Target, a dynein heavy chain C-terminal domain-containing protein from Phlebotominae (possibly just one domain of it): DEDSKEVETSRTEIIQDIVSDILGQIPRQYDIEKVRKAYQINITPTGVVLIQELELFNTLIHHMKRHLMLIKEAISGDAQMDEVLEVVVDALFSGRLPDEWRRFAPETCKSLGGWMEHLQKRNQQYKYWSLSGEPLVMWLSGLHVPRSYITALI

Starting design, a 91-residue minibinder: SLEELLKEFKGAKPKDFVKIVFDGDGSVTIRYFNADSDLVKTVTVPGVSRADLLRLLAPFLDEADSDDDDVFLFPNRDDNRTDFYFVRVRR

Structure prediction before any mutation:
């Protein structure tokens, strides 16, 4: 009885720590209209690619934040955990990238930790591109659809 | 330039790279290089469409989906021409 409560408390505490850690690392979503206006990106083909990439990145960020906040509510007892959230929790507990996030991100074999580091590097390139203009050297591995960039450049 | 990229990745070596040259007659030459910068293969295609170029690069780009590899693209704008390098780097 006490052993069962201790196991459930330990799992809950572990999940709470993982959720809080990831939430603290998630980049802010981009204000795409502000980016479009600031740099007149729509006047070049690679500028269109940036906008498309930011839209995809924002979608990923949205789903990550939504899932993590719902998991927090479920752990607090304020809501029941549905099947999708249970799958996300299981992946996070195991140190794996949830399949529900994979569909909005580049293909990867990374574990959750390595994937979060990659996400930060992707954000660094998008931020630079948005604020300072197209990088001289493009890191294609950070783009969701690198073929679109290649097509726009050629 | 490729030399500038290699300086930024001090201590790292390219896994391989591809150079694409747009020739003045409308053809495209693709040169494939190994990790030691030896030329391994050359393909010249007259009258290349954008779709044909992407198809020729697909095996190189698909092989770069390893979590240990990064792919970079540089334009090289010597002599009013634009050449492109696609460089894979192992971290």
């Amino acid at each position: 009885d006490e052993d069962s409560k201790e196991v459930e408390t330990s799992r809950t505490e572990i999940i709470q720590d993982i959720v809080s850690d990831i939430l603290g690392q998630i980049p802010r979503q981009y204000d795409i209209e502000k980016v479009r206006k600031a740099y007149q990106i729509n006047i070049t083909p690679t500028g269109v690619v940036l906008i498309q990439e930011l839209e995809l990145f924002n979608t990923l960020i949205h789903h990550m934040k939504r899932h993590l906040m719902l998991i927090k509510e479920a752990i607090s007892g304020d809501a029941q955990m549905d099947e999708v959230l249970e799958v996300v929790v299981d992946a996070l507990f195991s140190g794996r990238l949830p399949d529900e996030w994979r569909r909005f991100a580049p293909e990867t074999c990374k574990s959750l930790g390595g994937w979060m580091e990659h996400l930060q590097k992707r954000n660094q390139q998008y931020k630079y591109w948005s604020l300072s203009g197209e990088p001289l050297v493009m890191w294609l591995s950070g783009l969701h659809v690198p073929r679109s960039y290649i097509t726009a450049l050629i | 330039s490729l030399e500038e990229l290699l300086k930024e990745f001090k201590g790292a070596k390219p896994k391989d790279f591809v150079k694409i040259v747009f020739d003045g007659d409308g053809s495209v030459t693709i040169r494939y290089f190994n990790a030691d910068s030896d030329l391994v293969k050359t393909v010249t295609v007259p009258g290349v469409s954008r779709a044909d170029l992407l198809r020729l690069l697909a095996p190189f780009l698909d092989e770069a989906d390893s979590d240990d590899d990064d792919v970079f693209l540089f334009p090289n704008r010597d002599d009013n021409r634009t050449d492109f390098y696609f460089v894979r780097v192992r971290r």

The site on the target comprised loop residues Cys109, Lys110, Leu136 through Trp139 and Ile154, together with helical residues Lys121, Leu140, Ser141, Arg147, Tyr149, Ile150, Thr151 and Leu153. In the starting design, the binder's strand 4 paired through backbone hydrogen bonds with target Met138 and Leu140. Helix 2 and side chains from strands 1 and 5 covered the nonpolar patch around target Ile150, Leu153 and Ile154.

All structures were computed, and the effect of each mutation was inferred from those predictions rather than measured. Each mutant was built from the best design so far, called the reference, and compared with it.

## Mutant 1: D62E

The predicted effect of D62E on binding was strongly negative. Binder Asp62, in helix 2, had only grazed target Arg147, and with glutamate there the complex could not be modelled reliably. The mutation kept the negative charge and added just one methylene group. The position may be sensitive to side-chain length, but so faint a contact did not explain so large a loss. The starting design remained the reference.

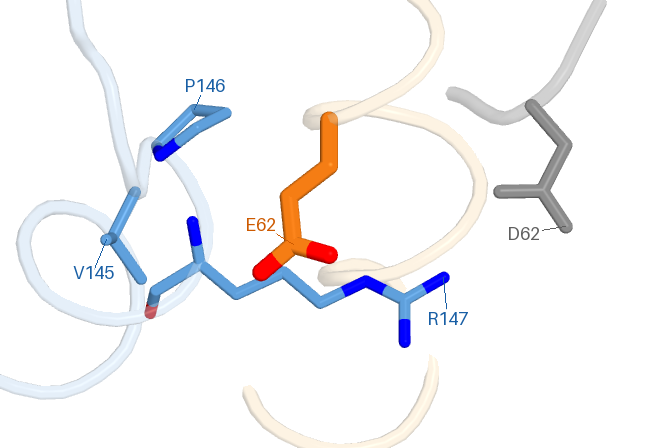
D62E laid onto the earlier design's pose near target Val145, Pro146 and Arg147, with the old side chain gray, the new one orange and target residues blue. These views use one predicted model apiece and draw its polar contacts as dashes; some don't hold up in repeat predictions, and the text doesn't count them.

## Mutant 2: F84M

With F84M, predicted recognition of the target was far poorer than in the reference. Binder Phe84, on strand 5, had rested against target Leu153 and Ile154, whereas the mutant had no dependable binding arrangement. Methionine is also hydrophobic, but it is narrower and more flexible, which suggested that this patch needed the broad, rigid face of a ring. The mutation was dropped.

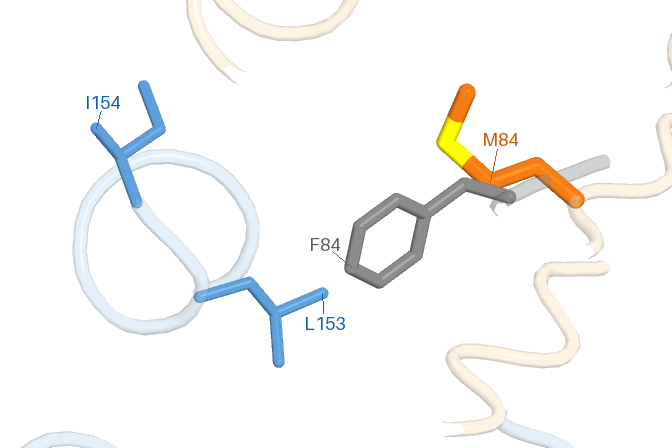
F84M beside target Leu153 and Ile154.

## Mutant 3: R50K, L54V, S66A

R50K, L54V and S66A together gave a large gain in predicted affinity. All three lay in the binder's helix 2. Arg50 had hydrogen-bonded to the backbone of target Thr151 and Ile154, while Lys50 lay against both residues without those bonds. Leu54 had contacted target Ile150, and the shorter Val54 met Arg147 instead. Ser66 had made no lasting contact, and Ala66 just brushed target Cys109.

Nearby, the salt bridge to target Lys110 passed from binder Asp67 to Asp68, and binder Leu61 lost its packing against target Ile150. The helix may have settled into a better fit, though no single mutation could be credited. All three were carried forward in the new reference.

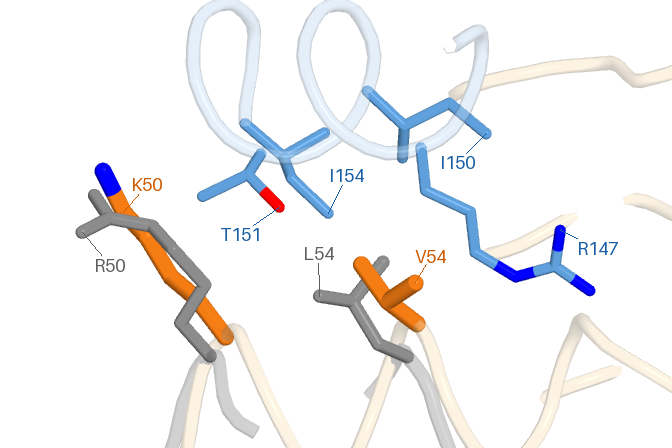
R50K and L54V with target Arg147, Ile150, Thr151 and Ile154.

## Mutant 4: A58M

A58M produced essentially no change in predicted binding. Binder Ala58, in helix 2, had been at the edge of contact with target Arg147, and the longer methionine reached it fully. However, binder Asp62 lost the salt bridge it made to that arginine in the reference, and binder Val71 no longer packed against target Leu140. The new contact perhaps only offset these losses. Ala58 was retained.

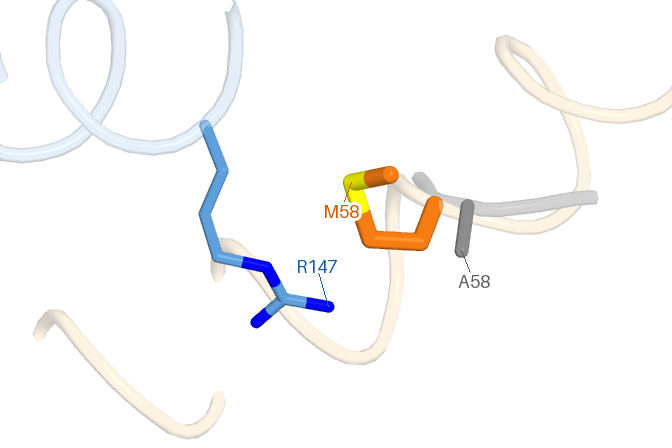
A58M next to target Arg147.

## Mutant 5: L57R, F84E, F86M

With L57R, F84E and F86M, engagement with the target was predicted to fade sharply, and no convincing complex emerged. Binder Leu57, in helix 2, had lightly touched target Ile150. On strand 5, Phe84 had covered target Leu153 and Ile154, and Phe86 had covered Leu140 and Ile150. The mutant put two charges beside this nonpolar surface and removed both rings. Burying charge is costly, and losing Phe84 had already been harmful by itself, but the separate contributions were unresolved. None was kept.

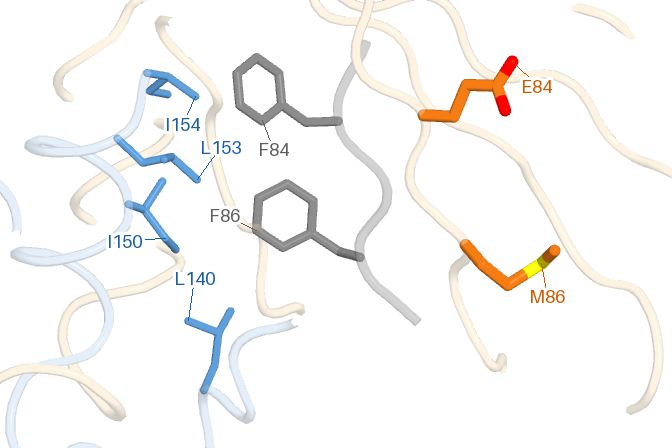
F86M and F84E laid onto the earlier design's pose, with target Leu140, Ile150, Leu153 and Ile154.

## Mutant 6: L5K, K50I, L73E

The combined effect of L5K, K50I and L73E on modelled binding was strongly negative, leaving the binder's placement uncertain. Binder Leu5, in helix 1, had no consistent target contact, and Lys50 had lain along target Thr151 and Ile154. Binder Leu73, on strand 4, had paired its backbone with target Met138 and nestled its side chain among Leu140, Tyr149 and Leu153. A carboxylate in that hydrophobic setting was a plausible cause, although the other mutations could have contributed. The reference was unchanged.

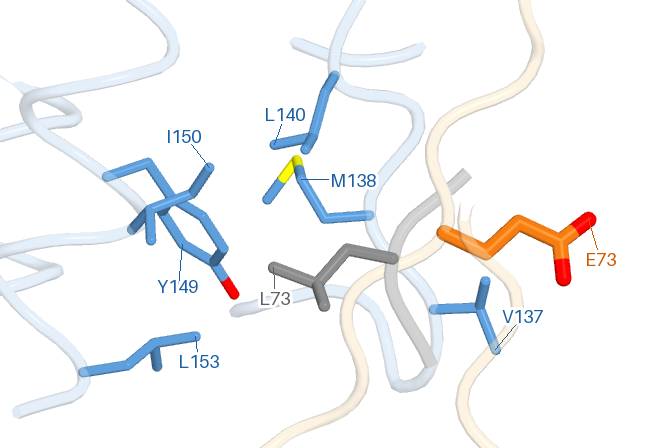
L73E among target Val137, Met138, Leu140, Tyr149, Ile150 and Leu153.

## Mutant 7: P46A

In the P46A mutant, predicted recognition improved over the reference. Position 46 sat in a binder loop, and neither proline nor alanine made a persistent contact with the target. Elsewhere, binder Lys50 gained a hydrogen bond to the backbone of target Ile154, and binder Leu73 gained contact with target Ile150. Proline restricts backbone geometry, so removing it may have let the loop and the following helix adjust. P46A was carried forward, and this mutant became the reference.

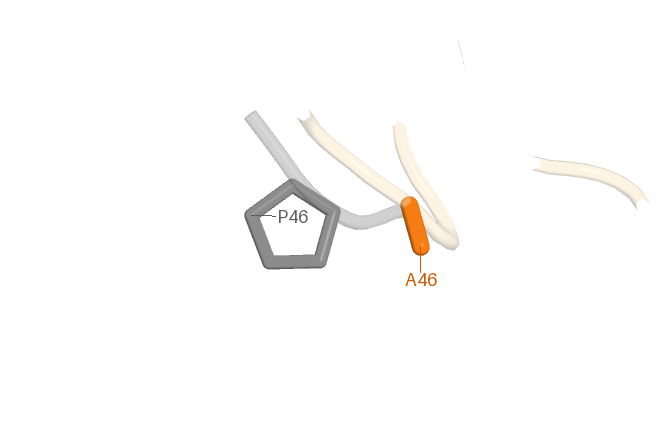
P46A, with no target residue close enough to be drawn.

## Mutant 8: L5V, F22L, K50E

L5V, F22L and K50E together brought a loss in predicted affinity. Binder Leu5 now skimmed target Leu136 and Val137 in the reference, and valine lost that touch. On strand 1, Leu22 still met target Ile154, as Phe22 had. Binder Glu50 kept only marginal contact with target Thr151 and Ile154 and lacked the lysine's hydrogen bond, consistent with a carboxylate being unable to donate one to a backbone oxygen. At target Ile150, binder Leu57 gained contact while Leu73 lost it. The loss could not be assigned to one mutation, and all were discarded.

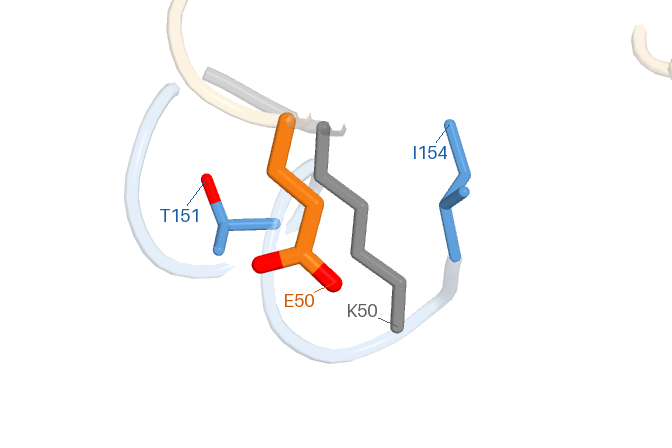
K50E beside target Thr151 and Ile154.

## Mutant 9: F72Y

F72Y made no appreciable difference to computed binding. Binder Phe72, on strand 4, had lain against target Val137 and Trp139, and tyrosine did the same. The ring apparently supplied the useful contact, while the hydroxyl was accommodated without finding a partner. The reference kept Phe72.

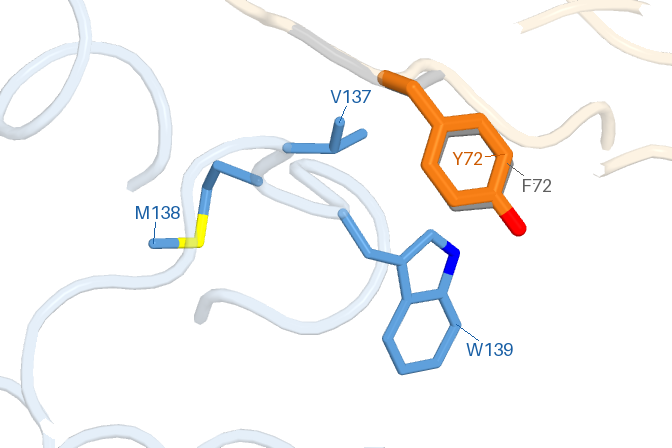
F72Y alongside target Val137, Met138 and Trp139.

## Mutant 10: V40L

The V40L mutant's engagement with the target was expected to weaken. Position 40, on the binder's strand 3, stayed clear of the target with either side chain, yet binder Leu73 lost contact with target Ile150. Leucine is larger than valine and less suited to strands, so it may have shifted the binder's sheet. The contacts offered no direct explanation. Val40 stayed.

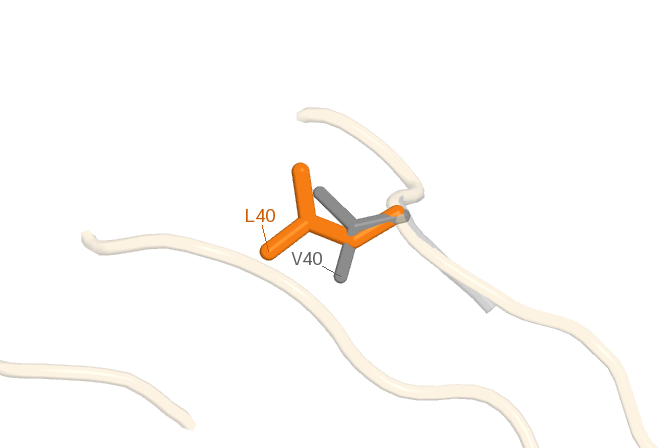
V40L, with no target residue near enough to be shown.

## Mutant 11: F74T

The effect of F74T on predicted binding was strongly negative. Binder Phe74, on strand 4, had leaned on target Val137, while threonine made only glancing contact with Leu136 and Val137. Although threonine suits strands, it was probably too small and polar to cover this hydrophobic stretch of the target's loop. The mutation was not adopted.

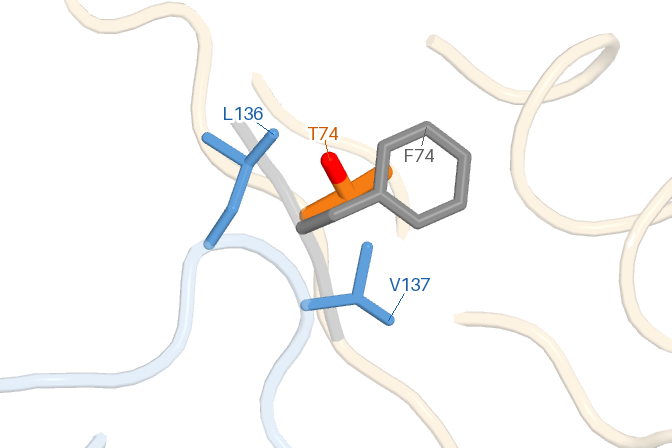
F74T near target Leu136 and Val137.

## Mutant 12: K50R, L61F, F84S

With K50R, L61F and F84S, modelled recognition was far poorer than in the reference, and the binder found no well-defined position on the target. K50R restored the starting residue in place of a lysine that contacted target Thr151 and Ile154. L61F enlarged a helix 2 side chain that had been just within reach of target Leu140 and Ile150. F84S took the ring away from target Leu153 and Ile154. The earlier Phe84 replacements made F84S the leading suspect, though it was not tested alone. The reference stood.

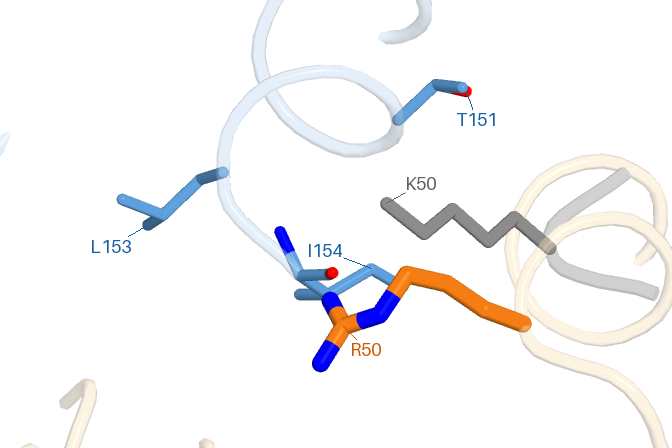
K50R laid onto the earlier design's pose, with target Thr151, Leu153 and Ile154.

## Mutant 13: R55N

R55N lowered predicted affinity. Binder Arg55, in helix 2, had no stable contact with the target. Asparagine came faintly into contact with target Arg147, while binder Leu73 lost its hold on target Ile150. Asparagine favors helices less than arginine does, so a disturbance of helix 2 was possible, but the local contacts did not account for the result. Arg55 was retained.

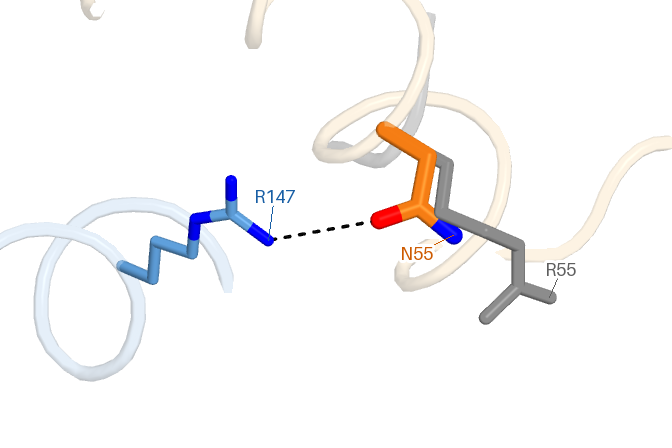
R55N near target Arg147.

## Mutant 14: L53T

L53T caused a large decrease in computed binding. Both leucine and threonine at this helix 2 position contacted target Ile154, but the surroundings changed. Binder Phe22 lost its packing with target Ile154, as did binder Asp70 with target Trp139 and binder Phe86 with target Ile150. Binder Leu57 gained contact with Ile150. Leucine probably helped organize the hydrophobic cluster in a way that a smaller, polar, beta-branched residue could not. The mutation was set aside.

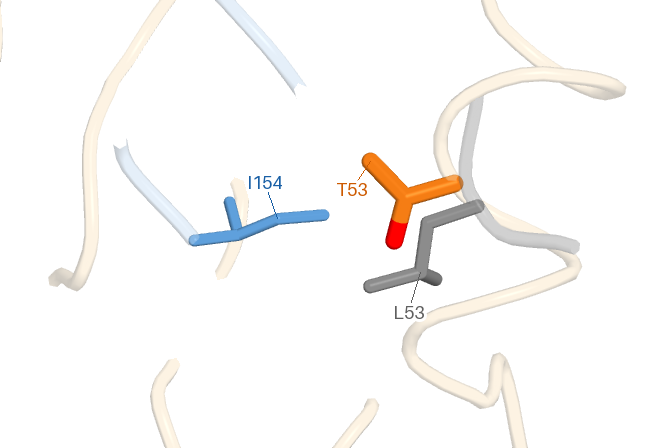
L53T against target Ile154.

## Mutant 15: L5V, L73I, F74Y

With L5V, L73I and F74Y, engagement with the target was predicted to fade. Binder Val5 again lacked the leucine's light touch on target Leu136 and Val137. Binder Ile73 kept the backbone pairing with target Met138 and the contacts with Leu140, Tyr149, Ile150 and Leu153, and Tyr74 still rested on target Val137. So little changed that the contacts left the loss largely unexplained, although L5V had also been part of the weaker mutant 8. None of the three was carried forward.

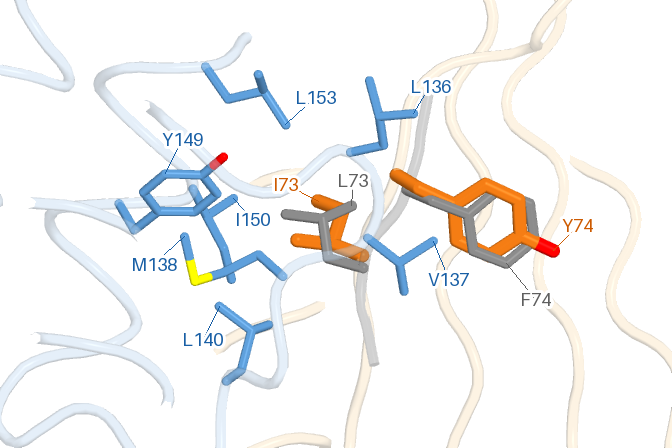
L73I and F74Y with target Leu136, Val137, Met138, Leu140, Tyr149, Ile150 and Leu153.

## Mutant 16: D62S

The predicted effect of D62S on binding was negative. In the reference, binder Asp62 formed a salt bridge with target Arg147, whereas the short, neutral serine made no sustained contact. Loss of the ion pair was the likely cause. Since glutamate had fared badly in the starting design, the position seemed to favor aspartate's geometry as well as its charge. Asp62 was kept.

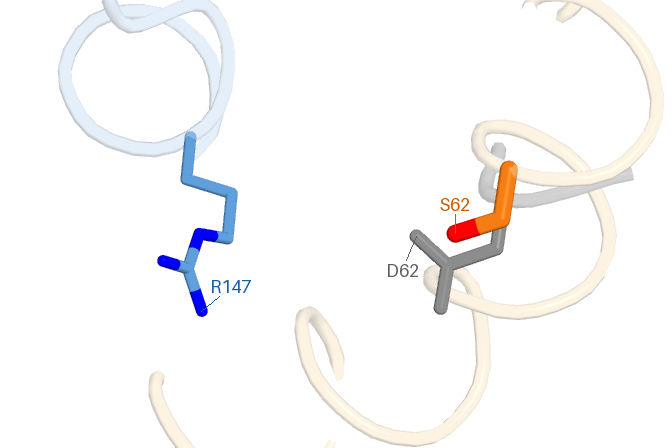
D62S beside target Arg147.

## Mutant 17: F74Y

With F74Y alone, predicted recognition was about equal to that of the reference. Binder Tyr74 preserved the contact with target Val137, although binder Val71 lost its packing against target Leu140. Set beside F74T, this suggested that the position needed a large ring and could tolerate a hydroxyl. It also pointed to L5V, L73I or the combination of mutations as the source of the loss in mutant 15. The reference kept Phe74.

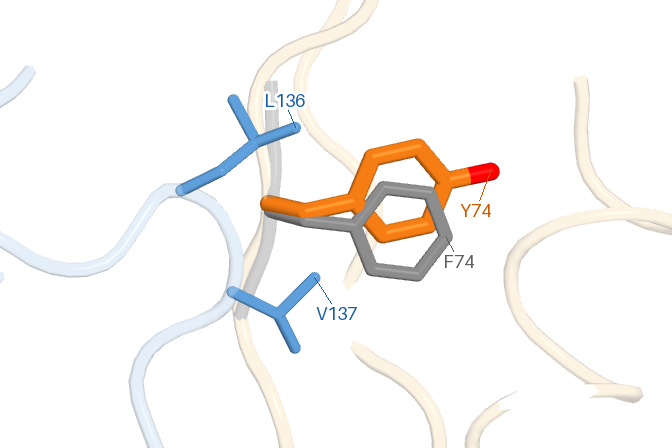
F74Y next to target Leu136 and Val137.

## The final design

The best design overall was mutant 7, carrying P46A, R50K, L54V and S66A. It was predicted to bind far better than the starting design, and its interface was modelled with confidence.

Final sequence: SLEELLKEFKGAKPKDFVKIVFDGDGSVTIRYFNADSDLVKTVTVAGVSKADLVRLLAPFLDEADADDDDVFLFPNRDDNRTDFYFVRVRR

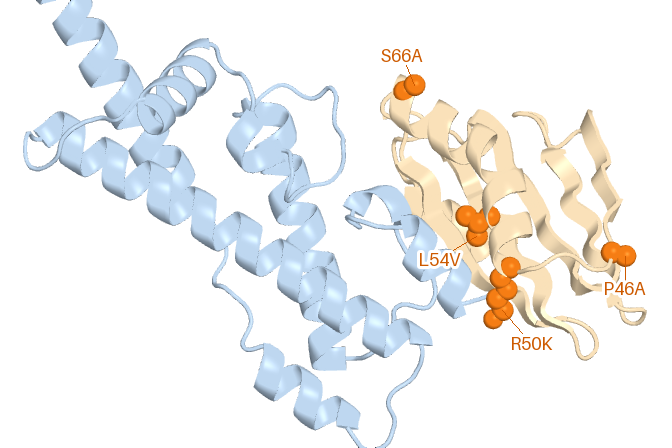
The whole final complex, with the target pale blue, the binder pale orange and the side chains that differ from the start as orange spheres.

## What this target wants from a binder

The predictions favored an edge strand whose backbone paired with target Met138 and Leu140, here through binder Leu73 and Val71, with Asp70 hydrogen-bonding to target Trp139. Leucine at binder position 73 filled the space among target Leu140, Tyr149, Ile150 and Leu153. Aromatic residues at 72 and 74 covered target Val137, with the former also meeting Trp139, and either phenylalanine or tyrosine served at each.

Over target Ile150, Leu153 and Ile154, the predictions favored a hydrophobic cluster of binder Phe22, Leu53, Phe84 and Phe86, with the clearest evidence for Leu53 and Phe84. Around it, the best design placed Lys50 at the backbone of target Ile154, Asp62 against target Arg147 and Asp68 against target Lys110. Lys50, Val54 and Ala66 were supported as a set. Away from the target, Ala46, Val40 and Arg55 were preferred to the alternatives tried.

The changes to avoid, by these predictions, were removing the ring at binder position 84, putting threonine at 53 or 74, and replacing Asp62 with glutamate or serine. Charged side chains within the hydrophobic patch also appeared unfavorable, although they were tried only alongside other mutations.